Interviewer: How does a small protein grip a surface where oily side chains lie among charged ones? That is the problem posed by this site on an ArsR family transcriptional regulator from a Gemmatimonadales bacterium.

The target sequence is: MPPRDTLPGSDPGCAVCPPSTPDAGRPLSDEEAAIVARALAHPVRVEMIRRVGEASACYCGDLCQVLDLAQSTVSQHLKVLKEAGLVRGTRQGTAVCYCVEEARLQAFRRWAAGLMLEVDGRPAIPEPGEGTSPRHSPVEVRA

The starting design, a 70-residue minibinder, is: YIINYDKLTKIQKKALAALAIGYFAAANGDDLDDLDDLDDLDDLDDDTMRDLVQRAARIFKEIDDILDGS

Here is the predicted structure of the unmutated complex.
């Protein structure tokens, strides 16, 4: 009810992402997967997804600084990703906070896996490169 | 990653080829905005199409790395 009307001077990082879009994780048709594939057909866009995912959420300006790209370039790439359903934007004041639509990226991963040769029920990978890095623990939330 | 090319539909082949063409052209500084017309890919010979489709697997590895939290 009574809102905090002013907490100025704080640097408002992106808020926690809203829940995934309904149906984002449904299996992709070939036509839907083609749309997603076109959005991924740029290494900057793939790197943007990586960076947003690592941060949980980012403003466009954060990506401009990290990638050393003009805001118009980053904004155009975000639009492409958003139109393919790979990122969500939510308004945080005067800016848009972007998050990865992980369920749709997972659906694309599953679509792609169905196109590969399998060796052990996994895609064949002739090069060593599996991640042996330690597991990341999510931040423990105890209410 | 090895793509099972012979089981792919036409649209699957074109989607992967366009992915590879666009991604690797952009990596070389060439921005190919005209990849939205998949019909232009019907003229590629089968060996070229196979190579492009297999190149898309590298991008699948990038996606796996993102999703696995690496």
């Amino acid at each position: 009810m009574p809102p905090r009307d002013t907490l100025p001077g704080s640097d408002p990082g992106c808020a926690v992402c809203p829940p995934s879009t309904p149906d984002a994780g449904r299996p992709l048709s070939d036509e839907e997967a083609a749309i997603v594939a076109r959005a991924l057909a740029h290494p900057v866009r793939v790197e943007m997804i990586r960076r947003v995912g690592e941060a949980s959420a980012c403003y466009c300006g954060d990506l401009c600084q990290v990638l050393d790209l003009a805001q118009s370039t980053v904004s155009q790439h975000l639009k492409v990703l958003k139109e393919a359903g790979l990122v969500r934007g939510t308004r945080q004041g005067t800016a848009v906070c972007y998050c990865v639509e992980e369920a749709r990226l997972q659906a694309f991963r599953r679509w792609a896996a169905g196109l590969m040769l399998e060796v052990d029920g996994r895609p064949a990978i002739p090069e060593p490169g599996e991640g042996t890095s330690p597991r990341h623990s999510p931040v423990e939330v105890r209410a | 990653y090895i793509i099972n090319y012979d089981k792919l539909t036409k649209i699957q082949k074109k989607a992967l080829a366009a992915l590879a063409i666009g991604y690797f052209a952009a990596a070389n500084g060439d921005d190919l905005d005209d990849l939205d017309d998949l019909d232009d890919l019907d003229d590629l010979d089968d060996d070229t199409m196979r190579d492009l489709v297999q190149r898309a697997a590298r991008i699948f590895k990038e996606i796996d790395d993102i999703l696995d939290g690496s």

Designer: It faces mostly helices, plus some loop, largely using its first and third helices and its N-terminal loop. Every structure and binding outcome here is computed rather than measured. We compare each mutant with the incumbent, the best design so far. Changed residues are always the binder's, and the partners they touch are the target's.

Interviewer: Take I2V, N4H and D64R. Ile2 and Asn4 make backbone hydrogen bonds with target Leu117 and Leu115, respectively, and Asp64 forms a salt bridge with Arg109. Would this mutant hold the target more firmly?

Designer: No, less firmly, by prediction. His4 keeps its backbone bond and adds a bond to Leu117, but Val2 loses its own. Arg64 still touches Arg109, with like charges replacing the salt bridge. Either loss could matter, and the starting design stays.

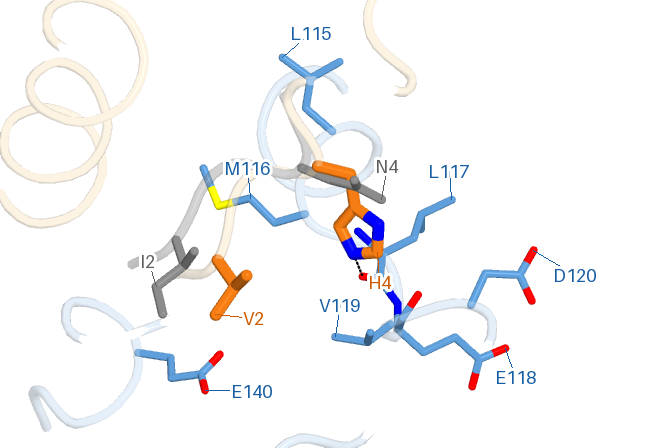
N4H and I2V near target Leu115, Met116 and Leu117, with old side chains gray, new ones orange and target residues blue. Dashes in these pictures mark polar contacts in a single prediction; the description keeps to bonds found in a majority of the models.

Interviewer: Consider N4I, L16V and G22W. Asn4 lies along target residues 115 to 117, Leu16 touches Trp111 and Leu115, and Gly22 grazes Ala41. Which binds more tightly, mutant or incumbent?

Designer: The incumbent, in the model. Ile4 preserves the contacts and Trp22 rests on Ala41, but the shorter Val16 misses Leu115, and binder Ile2 lets go of Leu117. A looser hold on that target loop may be the cost.

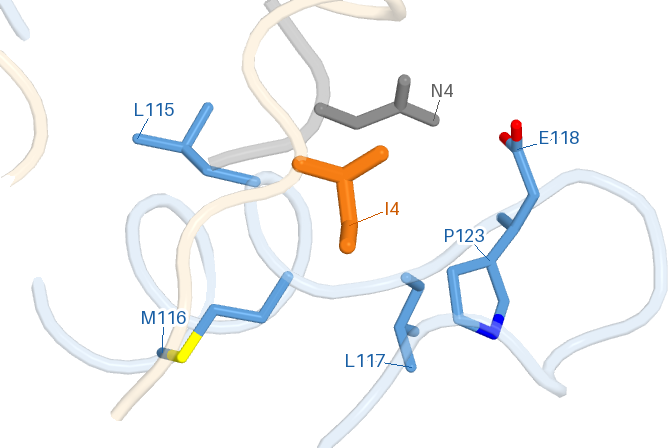
N4I beside target Leu115, Met116 and Leu117.

Interviewer: With N4D alone, where Asn4 bonds to target Leu115 and touches Met116 and Leu117, should we expect to keep, gain or lose binding?

Designer: It is predicted to keep it, so the incumbent stays. Asp4 gives up Met116 but retains the rest. The hydrogen bond belongs to the backbone, which probably explains why a new charge is tolerated.

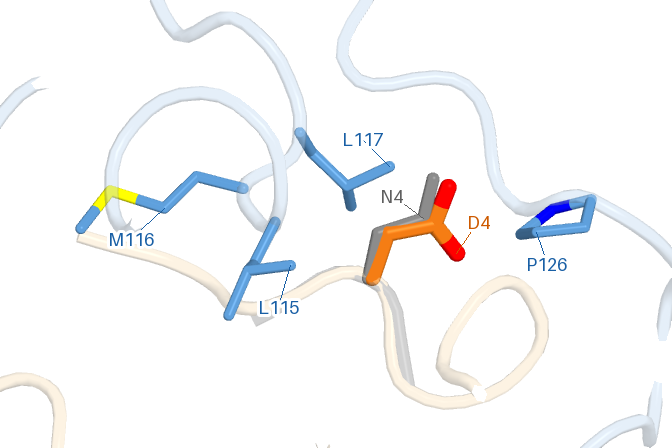
N4D beside target Leu115, Met116 and Leu117.

Interviewer: Leu19, in the first helix, sits against target Ala37, Leu40 and Ala41. Does L19M weaken the interaction?

Designer: No, the predicted interaction tightens, and L19M is carried forward. Met19 touches both alanines but drops Leu40, so the contacts alone don't explain the gain. Perhaps an unbranched, flexible side chain settles more easily against these small residues.

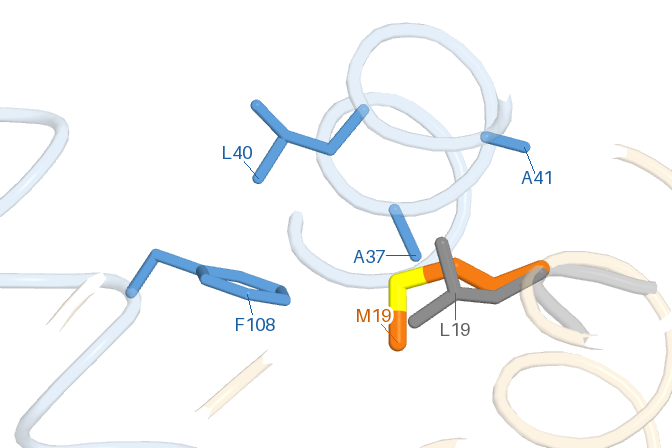
L19M among target Ala37, Leu40, Ala41 and Phe108.

Interviewer: Tyr1 touches target Met116, Glu62 pairs with Arg50, and Leu67 nestles among Glu102, Leu105, Gln106 and Arg109. Would Y1L, E62D and L67H give a firmer hold?

Designer: No, the modelled hold is weaker, and the incumbent stays. Leu1 only skims the target loop, Asp62 loses the salt bridge, and His67 leaves leucine's niche. Binder Ile63 also loses Leu105. Disturbed nonpolar packing along the third helix is a plausible cause.

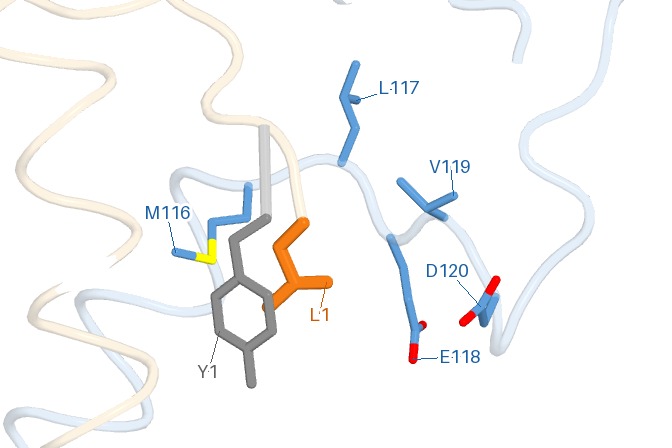
Y1L near target Met116, Leu117, Glu118 and Val119.

Interviewer: Ala15 faces target Ala34 from the first helix. Between A15F and the incumbent, which binds more tightly?

Designer: The incumbent is predicted to, and it stays. Phe15 reaches target Asp30 as well as Ala34, but binder Ile11, Gln12 and Tyr23 lose their packing with Asp30, Leu115 and Val46, respectively. The ring seems too bulky for this spot and may nudge the helix aside.

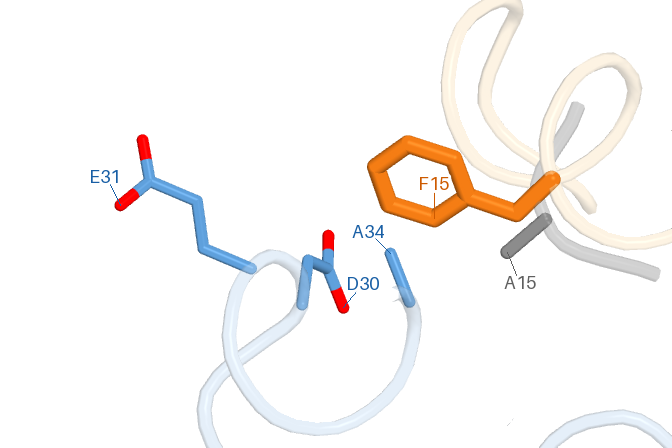
A15F beside target Asp30, Glu31 and Ala34.

Interviewer: Now I2T, E62D and L67I. Ile2 bonds to target Leu117, Glu62 pairs with Arg50, and Leu67 fills its niche by Leu105. Is binding expected to hold, rise or fall?

Designer: It is expected to fall, so none is kept. Thr2 preserves the contacts, Asp62 falls short of Arg50, and Ile67 loses Glu102. Isoleucine branches closer to the backbone and may fit less well, though this mutant cannot separate the causes.

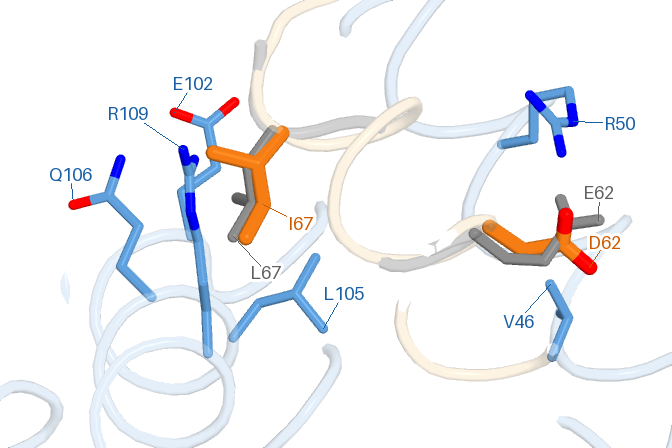
L67I and E62D near target Arg50, Glu102, Leu105, Gln106 and Arg109.

Interviewer: Do I2L, A27S and L67W weaken the interaction? Ile2 holds target Leu117, Ala27 brushes Pro43, and Leu67 spans Glu102 to Arg109.

Designer: Yes, the computed interaction weakens, and the incumbent stays. Leu2 and Ser27 behave like their predecessors, while Trp67 loses Glu102, reaches Phe108 and bonds to Gln106. Binder Tyr1, Tyr23 and Ala26 each shed packing, suggesting that accommodating the large ring shifts the binder.

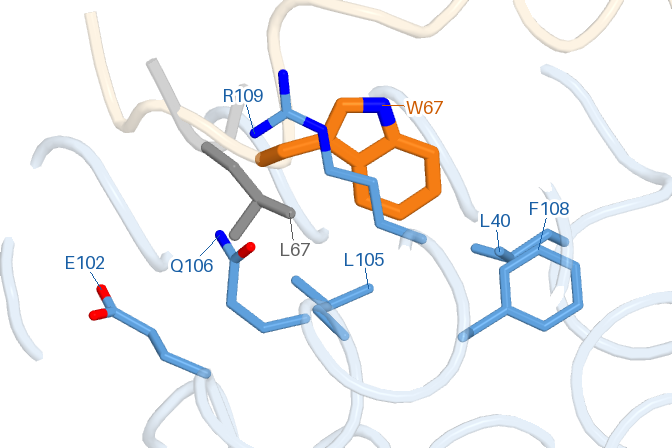
L67W among target Glu102, Leu105, Gln106, Phe108 and Arg109.

Interviewer: Asn4 bonds to target Leu115, Phe60 lies against Phe108, Ala112 and Met116, and Asp65 grazes Arg50. Would N4M, F60H and D65N strengthen the grip?

Designer: No, the predicted grip is weaker, so all are dropped. Met4 keeps the backbone bond, and Asn65 makes no lasting contact. His60 trades Phe108 for Arg109 and Ala113, and its polar ring may suit this oily patch poorly.

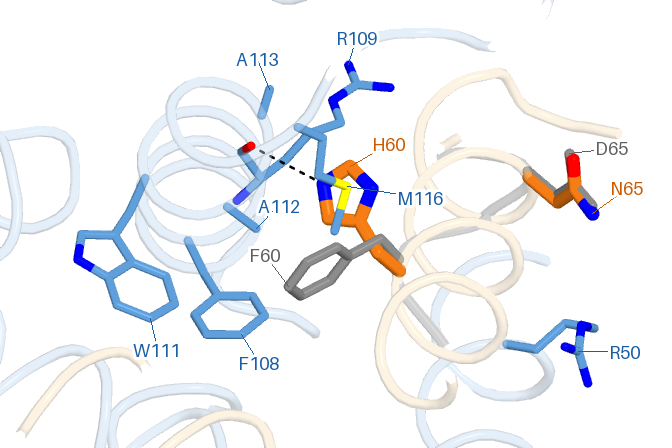
F60H and D65N near target Arg50, Phe108, Arg109, Ala112 and Met116.

Interviewer: Tyr23 makes a backbone hydrogen bond with target Ala41 and also touches His42, Pro43 and Val46. Which binds more tightly, Y23W or the incumbent?

Designer: The prediction favors the incumbent, which stays. Trp23 keeps all those contacts, while binder Ala26 loses Pro43 and Met19 gains Phe108. That exchange doesn't clearly explain the decline, though the larger ring may fit awkwardly.

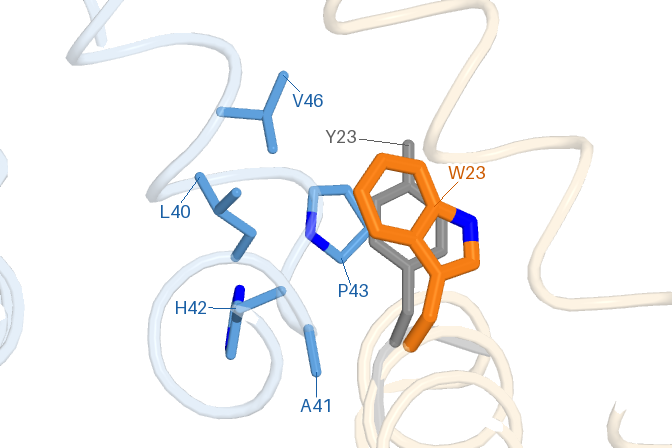
Y23W beside target Ala41, His42, Pro43 and Val46.

Interviewer: Gln12 hydrogen-bonds to target Asp30 and touches Leu115, Ala27 is near Pro43, and Phe60 covers Phe108, Ala112 and Met116. Should Q12N, A27L and F60Y keep, gain or lose binding?

Designer: They are predicted to lose it, and the incumbent stays. Leu27 gains a proper contact with Pro43, but Tyr60 loses Phe108. Asn12 keeps the hydrogen bond yet misses Leu115, as does binder Leu16. Glutamine's extra length may let it serve both a polar and a nonpolar partner.

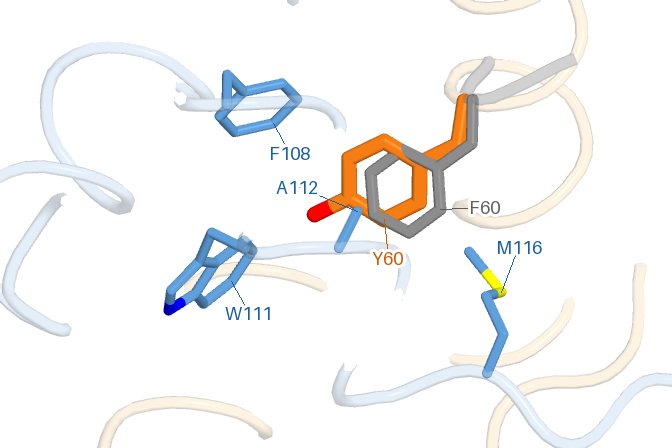
F60Y near target Phe108, Trp111, Ala112 and Met116.

Interviewer: Ile2 bonds to target Leu117, Ile3 skims Leu115 and Met116, and Ala26 touches His42 and Pro43. Do I2Y, I3L and A26H weaken the interaction?

Designer: Yes, in the model they do, so none is kept. Leu3 settles against Leu115 and Met116, and His26 keeps alanine's partners, but Tyr2 loses Leu117 altogether. Breaking that backbone pairing may outweigh the added packing.

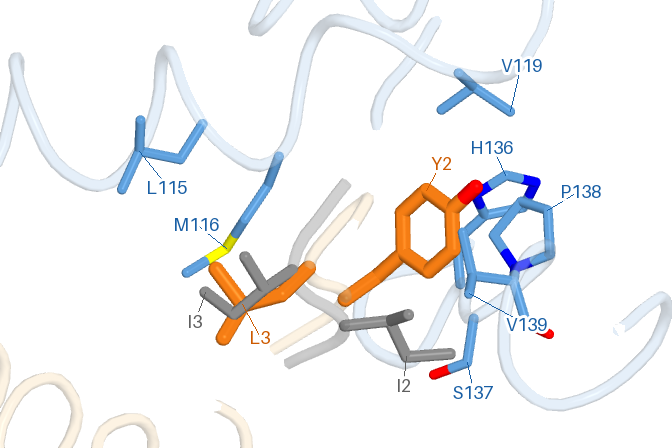
I2Y and I3L near target Leu115, Met116 and Val119.

Interviewer: Tyr1 touches target Met116, Ile11 touches target Asp30 and Glu31, and the binder's own Asp30 has no regular partner. Would Y1P, I11L and D30V give a firmer hold?

Designer: Yes, a firmer one is predicted, and all three join the incumbent. Pro1 and Leu11 keep the same partners, and Val30 still has none. The new feature is a salt bridge from binder Asp33 to target Arg45. That loop may sit differently, or leucine may favor the helix, but no single change can take the credit.

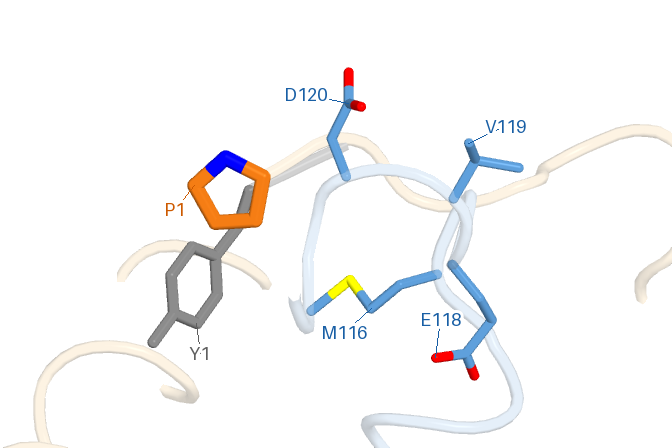
Y1P near target Met116, Glu118 and Val119.

Interviewer: Consider Q12F, D33R and E62M. Gln12 engages target Asp30 and Leu115, while Asp33 and Glu62 pair with Arg45 and Arg50. Does mutant or incumbent bind more tightly?

Designer: The incumbent, by a wide predicted margin, so it stays. Phe12 still touches Asp30 but cannot hydrogen-bond to it, and loses Leu115. Arg33 finds no partner, and Met62 touches Val46 instead of Arg50. Stripping these polar links together, while putting positive charge near an arginine-rich surface, probably adds up.

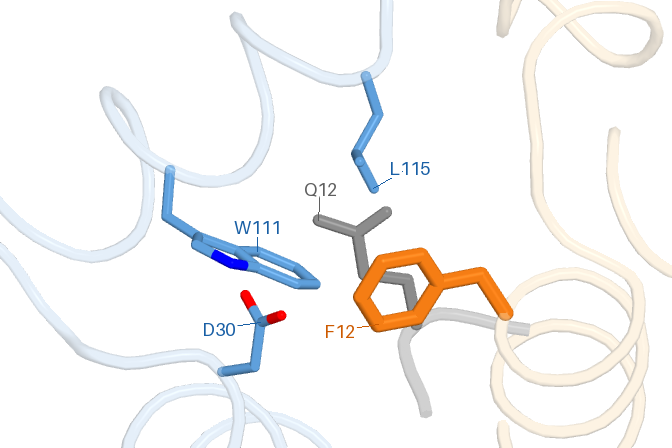
Q12F beside target Asp30, Trp111 and Leu115.

Interviewer: Leu11 touches target Asp30 and Glu31, Ala18 grazes Arg38 and Ala41, and Asp33 pairs with Arg45. What is expected of binding with L11M, A18L and D33L?

Designer: It is expected to hold steady, so the incumbent stays. Met11 keeps the same partners, Leu18 only brushes Ala41, and Leu33 loses the salt bridge. That bridge appears dispensable here, although a new hydrogen bond from binder Asp31 to target His42 may compensate.

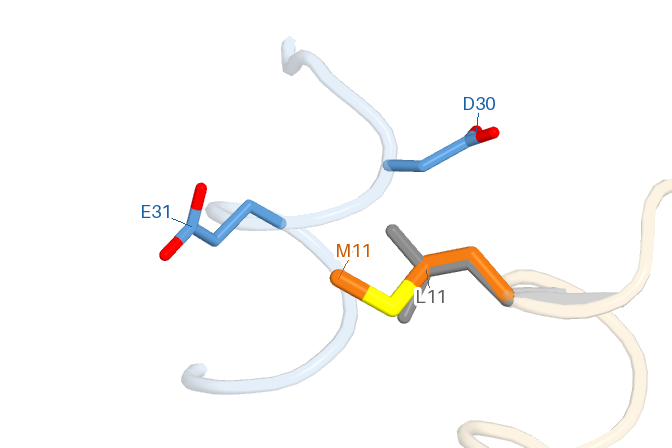
L11M beside target Asp30 and Glu31.

Interviewer: Does F60I alone weaken the interaction, given that Phe60 touches target Phe108, Ala112 and Met116?

Designer: No, the predicted interaction is essentially unaffected, and Phe60 stays. Ile60 loses Phe108 and binder Leu16 loses Leu115, while Ile63 gains Val46. Those losses alone therefore may not explain the earlier histidine and tyrosine mutants. A nonpolar side chain seems sufficient here, with or without a ring.

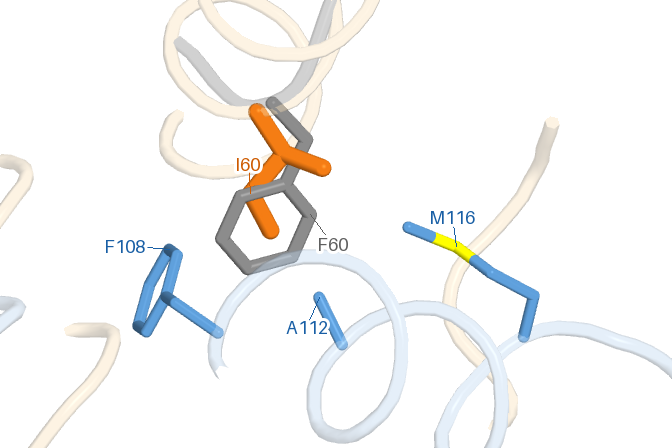
F60I near target Phe108, Ala112 and Met116.

Interviewer: Glu62 has that salt bridge with target Arg50. Would E62Y alone hold the target more firmly?

Designer: No, about as firmly as before in the model, so Glu62 stays. Tyr62 loses the bridge and merely grazes Val46. This suggests the pair contributes little, and that earlier mutants at this position may have suffered more from their accompanying changes.

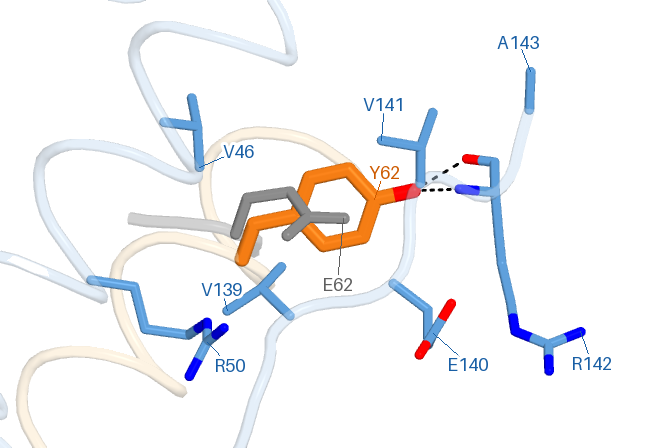
E62Y near target Val46 and Arg50.

Interviewer: Asp64 and Asp68 both pair with target Arg109, and Asp65 skims Arg50. Which binds more tightly, the incumbent or a mutant with D64G, D65S and D68R?

Designer: The incumbent, by prediction, and it stays. Ser65 bonds to Arg50 and Arg68 pairs with Glu102, but Gly64 touches nothing, and Arg109 loses its acidic partners. Binder Ile63 also loses Leu105. The new links apparently fail to compensate, and glycine may loosen the helix.

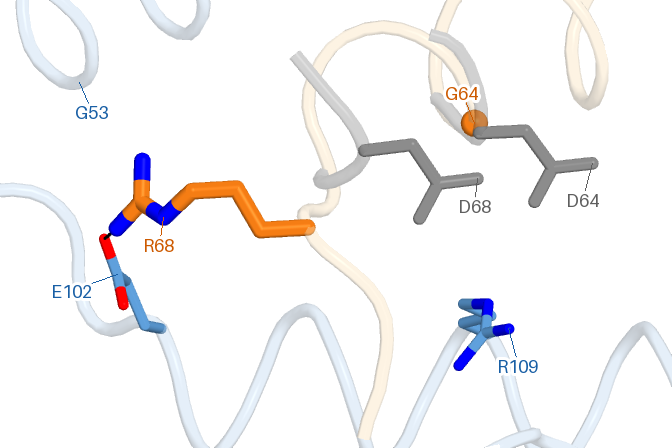
D68R and D64G near target Gly53, Glu102 and Arg109.

Interviewer: Ile2 bonds to target Leu117, Ala15 faces Ala34, and Gly22 grazes Ala41. Should I2E, A15T and G22K keep, gain or lose binding?

Designer: They are predicted to gain it, and all are carried forward. Glu2 and Thr15 preserve their contacts, while Lys22 rests on Ala41 despite the like charge of Arg38 nearby. Binder Asp33 gains a backbone hydrogen bond with Arg38, and Ile63 reaches Val46. Replacing glycine may steady the first helix, but the changes are not separated.

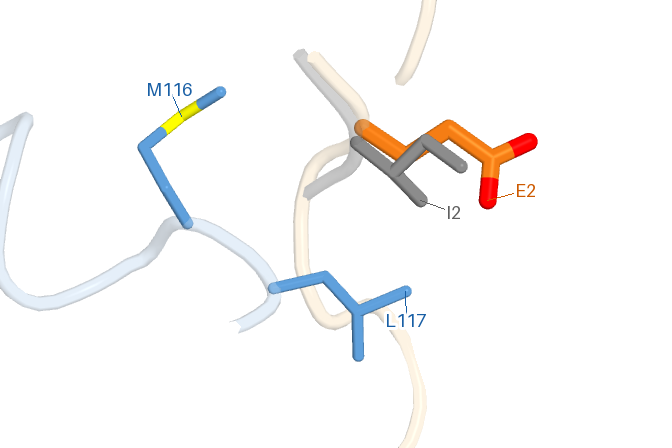
I2E beside target Met116 and Leu117.

Interviewer: Which design comes out best overall?

Designer: That one, which carries Y1P, I2E, I11L, A15T, L19M, G22K and D30V. It is predicted to bind far better than the start, with a confidently modelled interface.

Its sequence is: PEINYDKLTKLQKKTLAAMAIKYFAAANGVDLDDLDDLDDLDDLDDDTMRDLVQRAARIFKEIDDILDGS

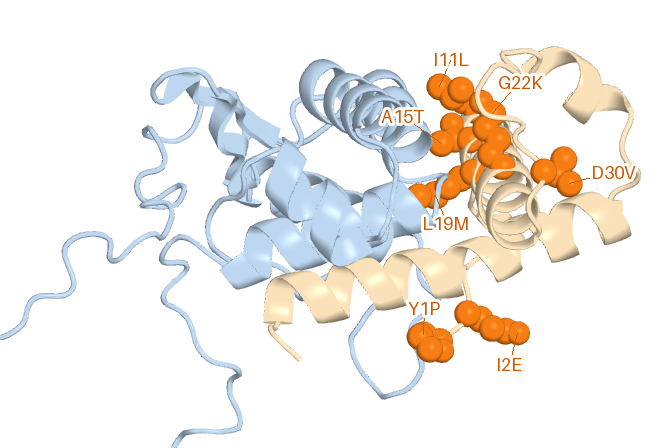
The whole final complex, with the target pale blue, the binder pale orange and side chains that differ from the start as orange spheres.

Interviewer: What does this target want from a binder?

Designer: The predictions favor keeping the backbone hydrogen bonds from binder positions 2 and 4 to target Leu117 and Leu115, with some freedom in the side chains. Along the first helix, they favor Gln12 reaching both Asp30 and Leu115, a small residue at 15, Leu16 against Trp111, flexible Met19 over Ala37 and Ala41, and Tyr23 by Pro43.

On the third helix, they favor a nonpolar residue at 60, Ile63 and Leu67 against target Leu105, and acidic residues at 64 and 68 facing Arg109. The support for Gln12, Leu16, Leu67 and those acids comes from combined changes, so it is less certain, and Ile63 is never varied. The salt bridges from positions 33 and 62 look negotiable.

The things to avoid are a bulky ring at 15, tryptophan at 23 and, more tentatively, polar rings at 60 or removing several polar links at once. In these models, a larger side chain that adds a contact often costs others elsewhere.